# Design review: a minibinder against the NADH:ubiquinone oxidoreductase 27 kD subunit

The target was the 27 kD subunit of NADH:ubiquinone oxidoreductase from Anaerolineaceae, or possibly one domain of it. Its binding site combined strands with neighboring helices and loops, which an 81-residue helical binder met mainly through its first and fourth helices.

Target sequence: MVNDYKTLIESLPGATSLAQRRDGWWMTAPDLDVLEMARKMKEWKARFSTMTGAMISENETAVIYHFCLDCQAYNLKVYTKGNSLPSISNILPAADWIEREIQDLYRVQFKDHPHPERLIRSLQTEPGLFREPGGAAGKSRR

Starting binder: QEHLYIEIRGYILTLMDYPDEDKDEPFREFRSAASGLPEKYRDELMKLFKKLVDSGDYSPEAIRKFLRKLRKIFERYLEEQ

The two are predicted to dock like this:
């Protein structure tokens, strides 16, 4: 397949249009099928850069998946439903560690996470290292 | 820089997702990004990286151990800035 990843990502179940910003492509897709998204990212051999969280309310957290494909950043924002999201770690093992961090910092449970142990306790001394977005991600930090 | 930390971390995370893929490009990118550190921290990071590569173990547990040590290197570097 020809690698028009903007079109391919916009064709994912529950996707919306990607908007170009200075730090890459951005999508806000409350109903994005994150498991199918992860399967396609793996199929395309996307580089998983990181995930970020932002508390919206007591019962809703925004989670942003940051991927790199063909040297372009794709930043996909979703929202928890019932304070949860499906874990993508069974598809992309790189997400394992970061999902645990988000779970400890925000009101988010990642369903079916392969390693539910307390990862964040060993990382609680990393306060400044996760405040800035990745090199391609813009940001909402304080 | 936290941007450099996130970039370098990303090259290691890709080893978890694609352990059977050719590693020449992510290894080259890791070395290039690490070259932006002062010699002391670059040398520590490269020793850590060599141990990971020589082991060939890219399990989540092995990567977690690497990431903890990577973070400690960057914490010291950032504190000295």
């Amino acid at each position: 397949m020809v690698n028009d990843y903007k079109t391919l990502i916009e064709s994912l179940p529950g996707a919306t249009s990607l908007a170009q910003r200075r730090d890459g492509w951005w999508m806000t897709a409350p109903d994005l099928d994150v498991l199918e998204m992860a399967r396609k990212m793996k199929e395309w051999k996307a580089r998983f850069s990181t995930m970020t969280g932002a508390m919206i309310s007591e019962n809703e957290t925004a989670v942003i998946y940051h991927f790199c494909l063909d040297c372009q950043a794709y930043n996909l924002k979703v929202y928890t439903k019932g304070n949860s999201l499906p874990s993508i770690s069974n598809i992309l093992p790189a997400a394992d560690w970061i999902e645990r961090e988000i779970q400890d910092l925000y009101r988010v449970q990642f369903k079916d996470h392969p390693h539910p142990e307390r990862l964040i306790r060993s990382l609680q001394t990393e306060p400044g290292l996760f405040r800035e977005p990745g090199g391609a991600a813009g940001k909402s930090r304080r | 820089q936290e941007h450099l930390y996130i970039e370098i971390r990303g090259y290691i995370l890709t080893l978890m997702d694609y352990p059977d893929e050719d590693k020449d490009e992510p290894f080259r990118e890791f070395r290039s990004a690490a070259s932006g550190l002062p010699e002391k921290y670059r040398d520590e990071l490269m020793k850590l990286f060599k141990k990971l590569v020589d082991s060939g173990d890219y399990s989540p547990e092995a990567i977690r151990k690497f990431l903890r040590k990577l973070r400690k290197i960057f914490e010291r570097y950032l504190e000295e800035q």

All structures and effects on binding were predicted computationally, not measured. Each variant was built from and compared with the reference, the best design up to that point. Substitutions were always in the binder, and the contact partners named belong to the target.

## Helix 1 and its partners on helix 4

The first variant changed glycine 10 to phenylalanine, where the glycine had only grazed target Arg47, Phe48 and Ser49. This was computed to be strongly unfavorable, and no reliable binding pose emerged. The helix probably lay too close to the target strand to admit a ring.

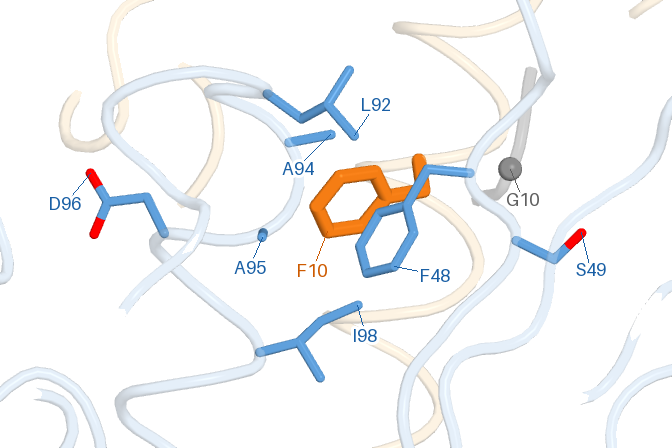
Glycine 10 to phenylalanine near target Phe48, Ser49 and Ala94, with the old side chain gray, the new one orange and target residues blue. Each close-up shows one of several predicted models, with close polar atoms joined by dashes; the discussion ignores those that don't recur across predictions.

The next variant combined histidine 3 to asparagine, arginine 9 to methionine, arginine 64 to lysine and glutamate 75 to aspartate. Binder His3 had no stable contact, Arg9 hydrogen-bonded to Thr50, Arg64 formed a salt bridge with Asp96, and Glu75 touched Leu129. Both arginines also lay against Trp97. The set was computed to be highly unfavorable, leaving the pose uncertain. Methionine could not reproduce the arginine's hydrogen bond, one plausible cause among several.

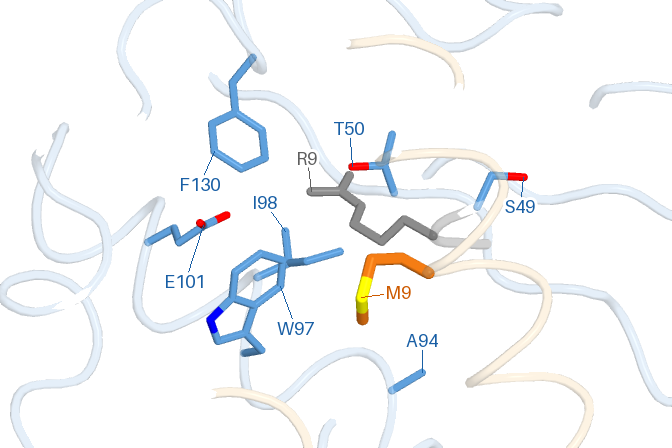
Arginine 9 to methionine near target Thr50 and Trp97.

Arginine 9 to methionine was also tried with glutamate 2 to tyrosine and tyrosine 5 to methionine. Binder Glu2 had brushed Leu129 and Phe130, while Tyr5 rested on Phe130. Again the change was computed to be very unfavorable, with no dependable pose. The shared substitution cast suspicion on losing Arg9 without isolating it.

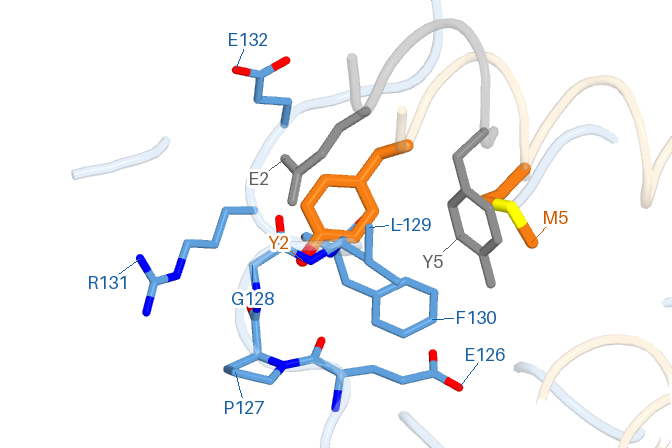
Glutamate 2 to tyrosine and tyrosine 5 to methionine near target Leu129 and Phe130.

Another variant changed aspartate 17 to asparagine, leucine 67 to asparagine and arginine 71 to alanine. Binder Asp17 had touched Leu92 and Ala94 and hydrogen-bonded to the latter's backbone. Leu67 lay on Trp97, and Arg71 touched Leu129 and paired with Glu126. The combination was computed to be sharply unfavorable, and the binder could not be placed with confidence. Losing nonpolar packing and a salt bridge together may have been too costly.

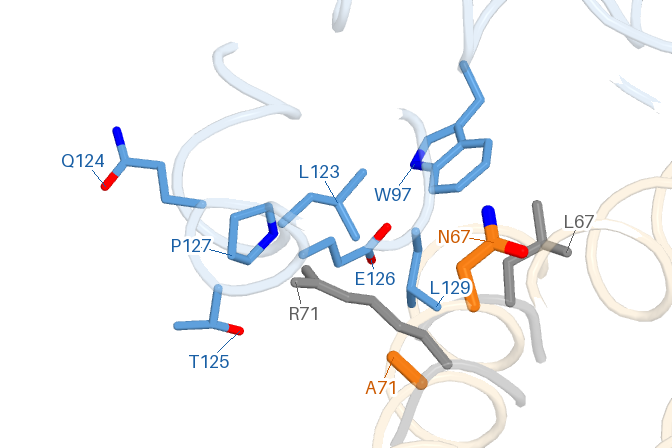
Leucine 67 to asparagine and arginine 71 to alanine near target Trp97, Glu126 and Leu129.

## Around target Trp97, Arg47 and Phe130

Arginine 64 to histidine replaced the residue that bridged to Asp96 and leaned on Trp97. The substitution was computed to be favorable and entered the reference. The histidine kept the Trp97 contact without the salt bridge, and binder Arg9 gained a contact with Ile98. A compact ring may have suited the tryptophan better than a long, flexible chain.

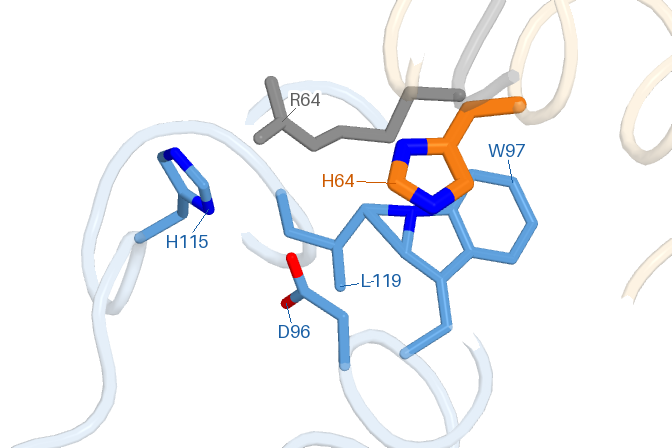
Arginine 64 to histidine beside target Asp96 and Trp97.

Tyrosine 11 to phenylalanine removed only a hydroxyl from a ring that lay against Arg47. It was computed to be strongly unfavorable, yielding no trustworthy pose. The tyrosine had shown no hydrogen bond to the target, so its contacts did not explain the loss.

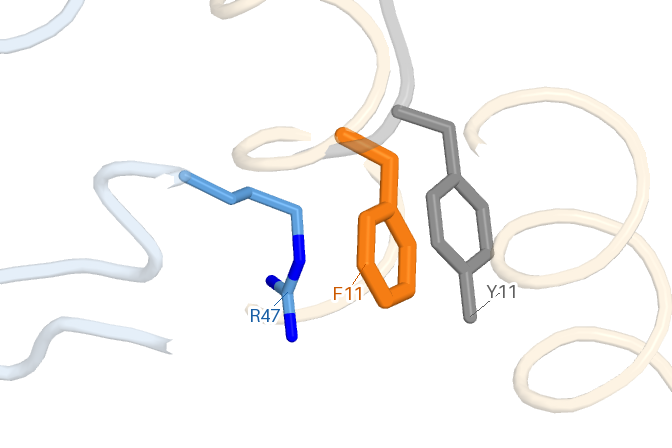
Tyrosine 11 to phenylalanine beside target Arg47.

Phenylalanine 74 to methionine altered a helix 4 residue with no lasting target contact. This was computed to be favorable and was kept. The methionine made no steady contact either, and binder Arg9 lost its contact with Ile98. Any benefit was probably indirect, perhaps through packing within the binder.

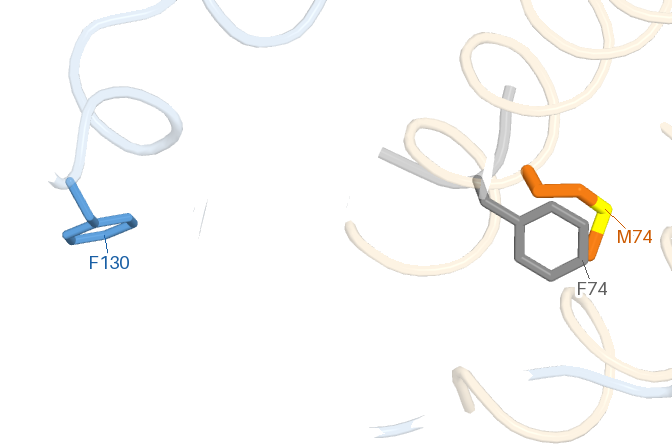
Phenylalanine 74 to methionine, shown with target Phe130.

## The target strand and its flanks

One variant brought together isoleucine 6 to leucine, leucine 13 to asparagine, threonine 14 to serine and glutamate 75 to arginine. Binder Ile6 had rested on Thr50 and Leu13 on Ala94. Thr14 skimmed Arg47, and Glu75 by then had no stable partner. The group was computed to be favorable and became the reference.

The pose shifted. Binder Asn13 hydrogen-bonded to the backbone of Phe48 and Ser49 while still touching Ala94. Leu6 packed against Ser49 and made a backbone hydrogen bond to it, and Arg9 also bonded to that residue's backbone. Ser14 met Arg47, Arg75 stayed free, and His64 lost a contact with Asp96. Satisfying the strand's exposed backbone groups likely helped, though no substitution could be credited alone.

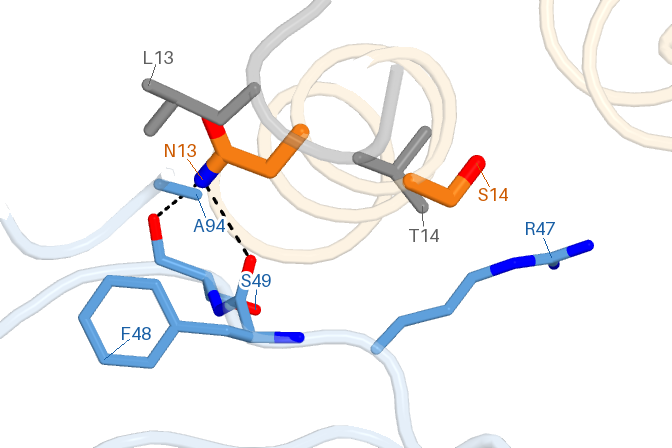
Leucine 13 to asparagine and threonine 14 to serine beside target Arg47, Phe48, Ser49 and Ala94.

Glutamate 2 to tryptophan came with histidine 3 to leucine, methionine 16 to alanine and leucine 48 to methionine. Binder Glu2 and Leu48 had no steady contacts, His3 grazed Asp23 and Ala73, and Met16 lay on Pro93 and Ala94. Together they were computed to be favorable, and all were carried forward.

Binder Leu3 packed on Asp23, Trp2 lightly touched the area around Thr52 and His66, Ala16 only brushed its former partners, and Met48 stayed out of contact. Leu6 gained His66 and Pro60 gained Pro93, although Glu29 lost a salt bridge to Arg47 and Lys23 approached that like charge. Broader nonpolar coverage at the start of helix 1 may have outweighed those costs.

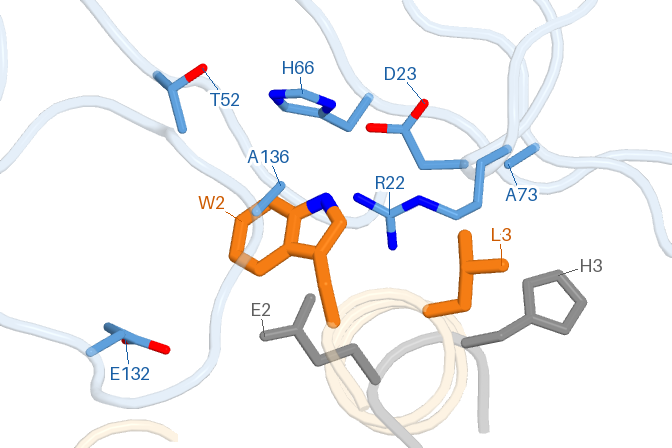
Glutamate 2 to tryptophan and histidine 3 to leucine near target Asp23, Thr52 and His66.

The following variant changed tyrosine 5 to phenylalanine, leucine 6 to isoleucine, arginine 9 to glutamate and proline 60 to lysine. Binder Tyr5 then lacked a steady contact, Leu6 engaged Ser49 and His66, Arg9 bonded to Ser49 and Thr50, and Pro60 touched Pro93 and Asp96. These were computed to be severely unfavorable, with no convincing pose. Charge reversal at position 9 was a likely contributor, since glutamate could not donate the same hydrogen bonds.

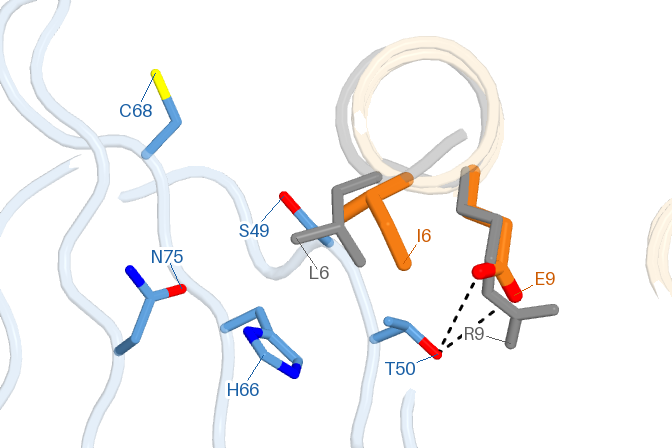
Leucine 6 to isoleucine and arginine 9 to glutamate near target Ser49, Thr50 and His66.

## The interface rim

Glutamine 1 to methionine, proline 26 to leucine and arginine 76 to glutamate all replaced residues without stable target contacts. The variant was computed to be favorable and took over as the reference. Of the new residues, only Leu26 even grazed the target, at Arg47. Around that arginine, binder Ser14 traded packing for a hydrogen bond, Glu21 gained a salt bridge, and Lys23 no longer sat close. Ala16 settled onto Ala94, while Pro60 left Pro93. A better polar environment for Arg47 may have accounted for the gain.

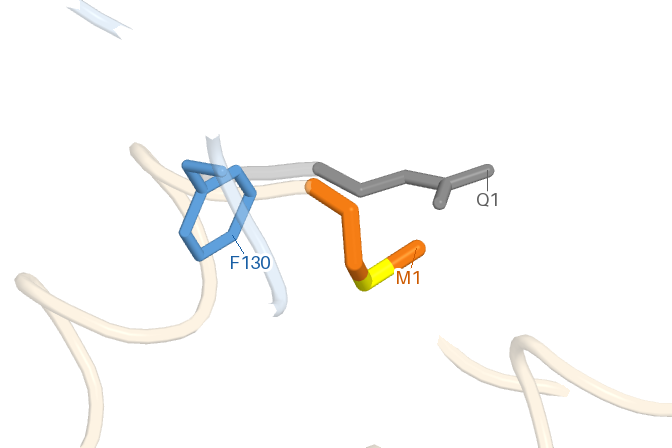
Glutamine 1 to methionine, shown with target Phe130.

Tryptophan 2 to phenylalanine shrank a ring that by then rested on Phe130. It was computed to be roughly neutral, so the tryptophan stayed. The phenylalanine touched both Phe130 and Asp23, suggesting that either ring could cover this patch.

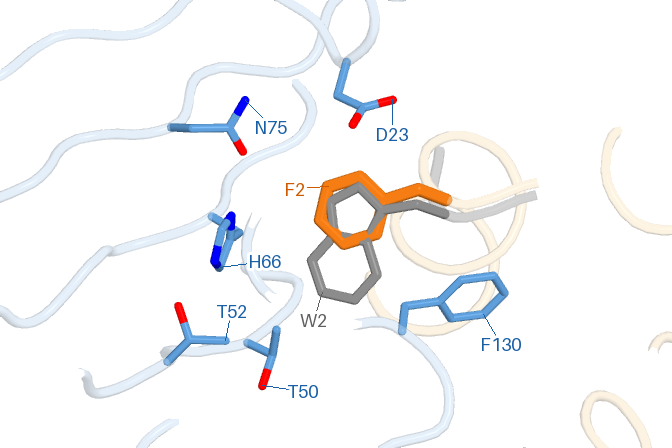
Tryptophan 2 to phenylalanine near target Asp23 and Phe130.

## Along helix 1 and around target Arg47

Leucine 3 to asparagine was combined with asparagine 13 to leucine, aspartate 17 to lysine and histidine 64 to tryptophan. Binder Leu3 had touched Asp23, Asn13 bonded to the Phe48 and Ser49 backbone, Asp17 to the Ala94 backbone, and His64 to Trp97. The outcome was computed to be deeply unfavorable, and no pose was well defined. Leucine had been tolerated at position 13 earlier, so the cumulative loss of hydrogen bonds seemed a likelier cause than that reversal alone.

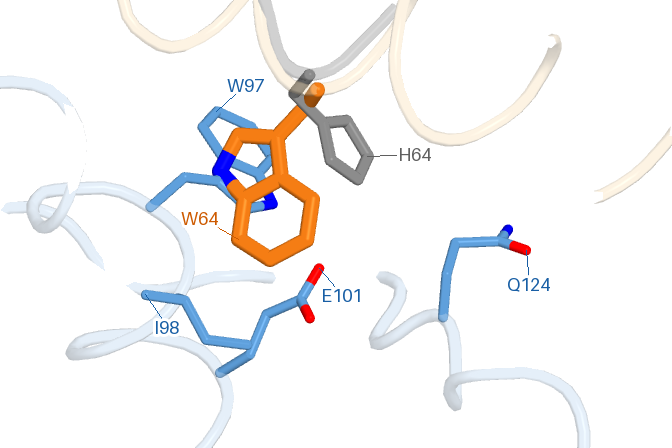
Histidine 64 to tryptophan near target Trp97 and Ile98.

A further variant changed methionine 1 to phenylalanine, glycine 10 to arginine and leucine 26 to arginine. Binder Met1 had no steady contact, Gly10 skimmed the strand from Arg47 to Ser49, and Leu26 grazed Arg47. This was computed to be markedly unfavorable. Binder Arg10 pressed on Arg47, Ser49 and Cys68, Arg26 brought positive charge near Arg47, and Phe1 remained free. Trp2 and Leu3 lost their packing, and Leu6 its hydrogen bond. Bulk at position 10 may have levered the helix away, with charge repulsion adding to the cost.

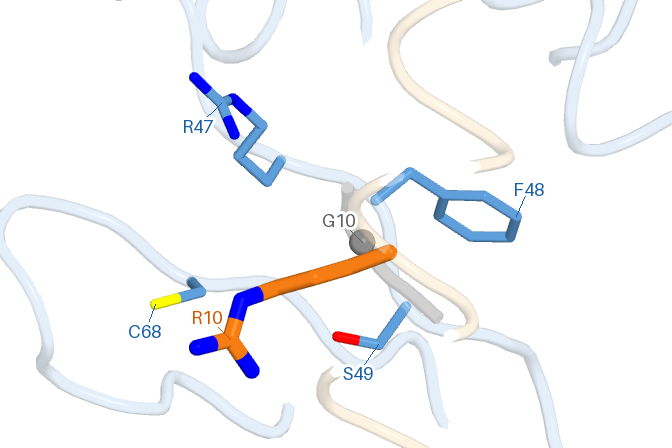
Glycine 10 to arginine near target Arg47, Ser49 and Cys68.

Arginine 9 to lysine, asparagine 13 to tyrosine and aspartate 17 to glutamate altered the residues that bonded to Ser49 and Thr50, to Phe48 and Ser49, and to Ala94, respectively. Binder Arg9 also paired with Glu126. The variant was computed to be strongly unfavorable and gave no credible pose. Charges were preserved, so side-chain length and hydrogen-bond geometry probably mattered.

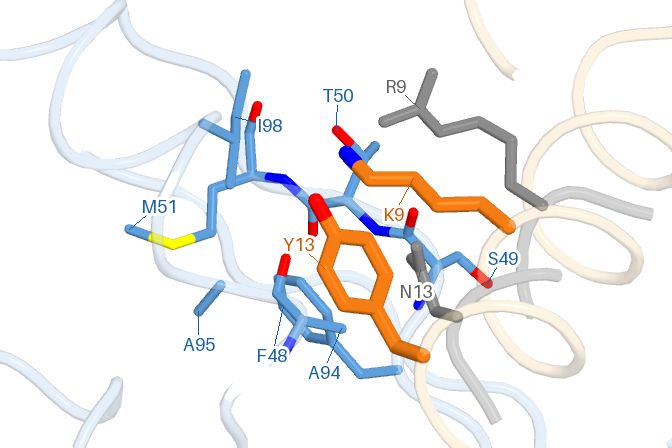
Arginine 9 to lysine and asparagine 13 to tyrosine near target Phe48, Ser49, Thr50 and Ala94.

Glutamate 29 to phenylalanine replaced a residue that had regained its salt bridge with Arg47. The effect was computed to be negligible, and the reference stood. The ring only brushed Arg47, and binder Trp2 lost its Phe130 contact. The bridge appeared dispensable, perhaps because binder Glu21 also paired with that arginine.

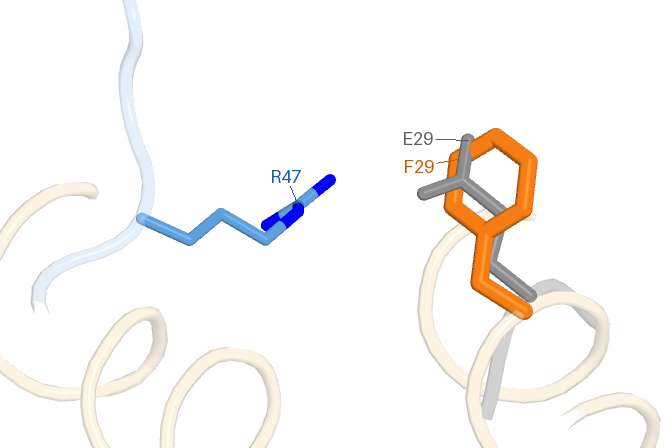
Glutamate 29 to phenylalanine beside target Arg47.

Serine 14 to threonine added a methyl group to a residue hydrogen-bonded to Arg47. This was computed to be essentially neutral, and serine was retained. Threonine made the same bond, suggesting that either small hydroxyl side chain served.

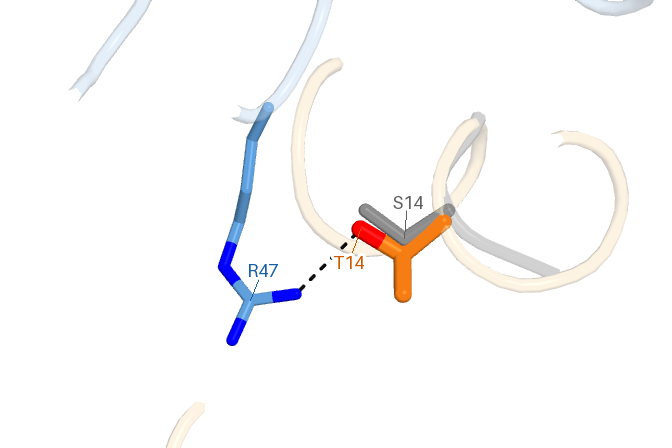
Serine 14 to threonine beside target Arg47.

## What the target favored

The best design was the reference established by the substitutions at positions 1, 26 and 76. It was computed to be far more favorable than the start, with a confidently predicted interface.

Final binder: MWLLYLEIRGYINSLADYPDEDKDELFREFRSAASGLPEKYRDELMKMFKKLVDSGDYSPEAIHKFLRKLRKIMREYLEEQ

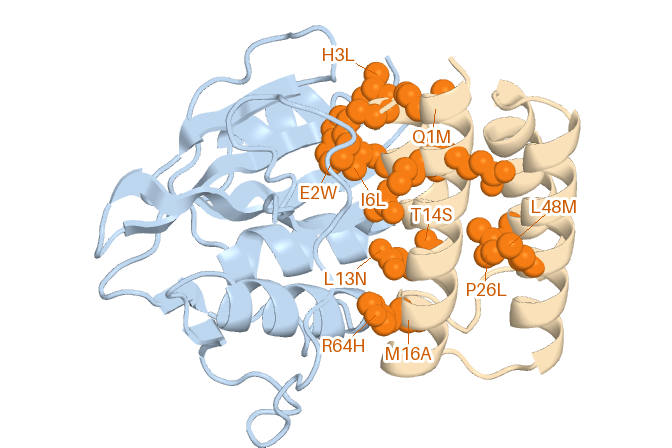
The final complex, with the target pale blue, the binder pale orange and side chains that differ from the start as orange spheres.

The predictions favored a first helix lying close against target Phe48, Ser49 and Thr50. Binder Arg9 and Asn13 supplied hydrogen bonds there, Leu6 added packing, and Gly10 apparently left the necessary room. Farther along, Asp17 and Tyr18 bonded to the backbone of target Ala94 and Ala46. Every variant replacing Arg9 or Asp17 fared poorly, though always with other substitutions present.

Target Arg47 was best surrounded by tyrosine at binder position 11, serine or threonine at 14, and a nearby acid such as Glu21. Target Trp97 suited histidine at 64, and Phe130 accepted tryptophan or phenylalanine at 2. The predictions argued against bulk at position 10 and removal of the Tyr11 hydroxyl and, less conclusively, against positive charge near Arg47 or reshaping the polar side chains at 9, 13 and 17.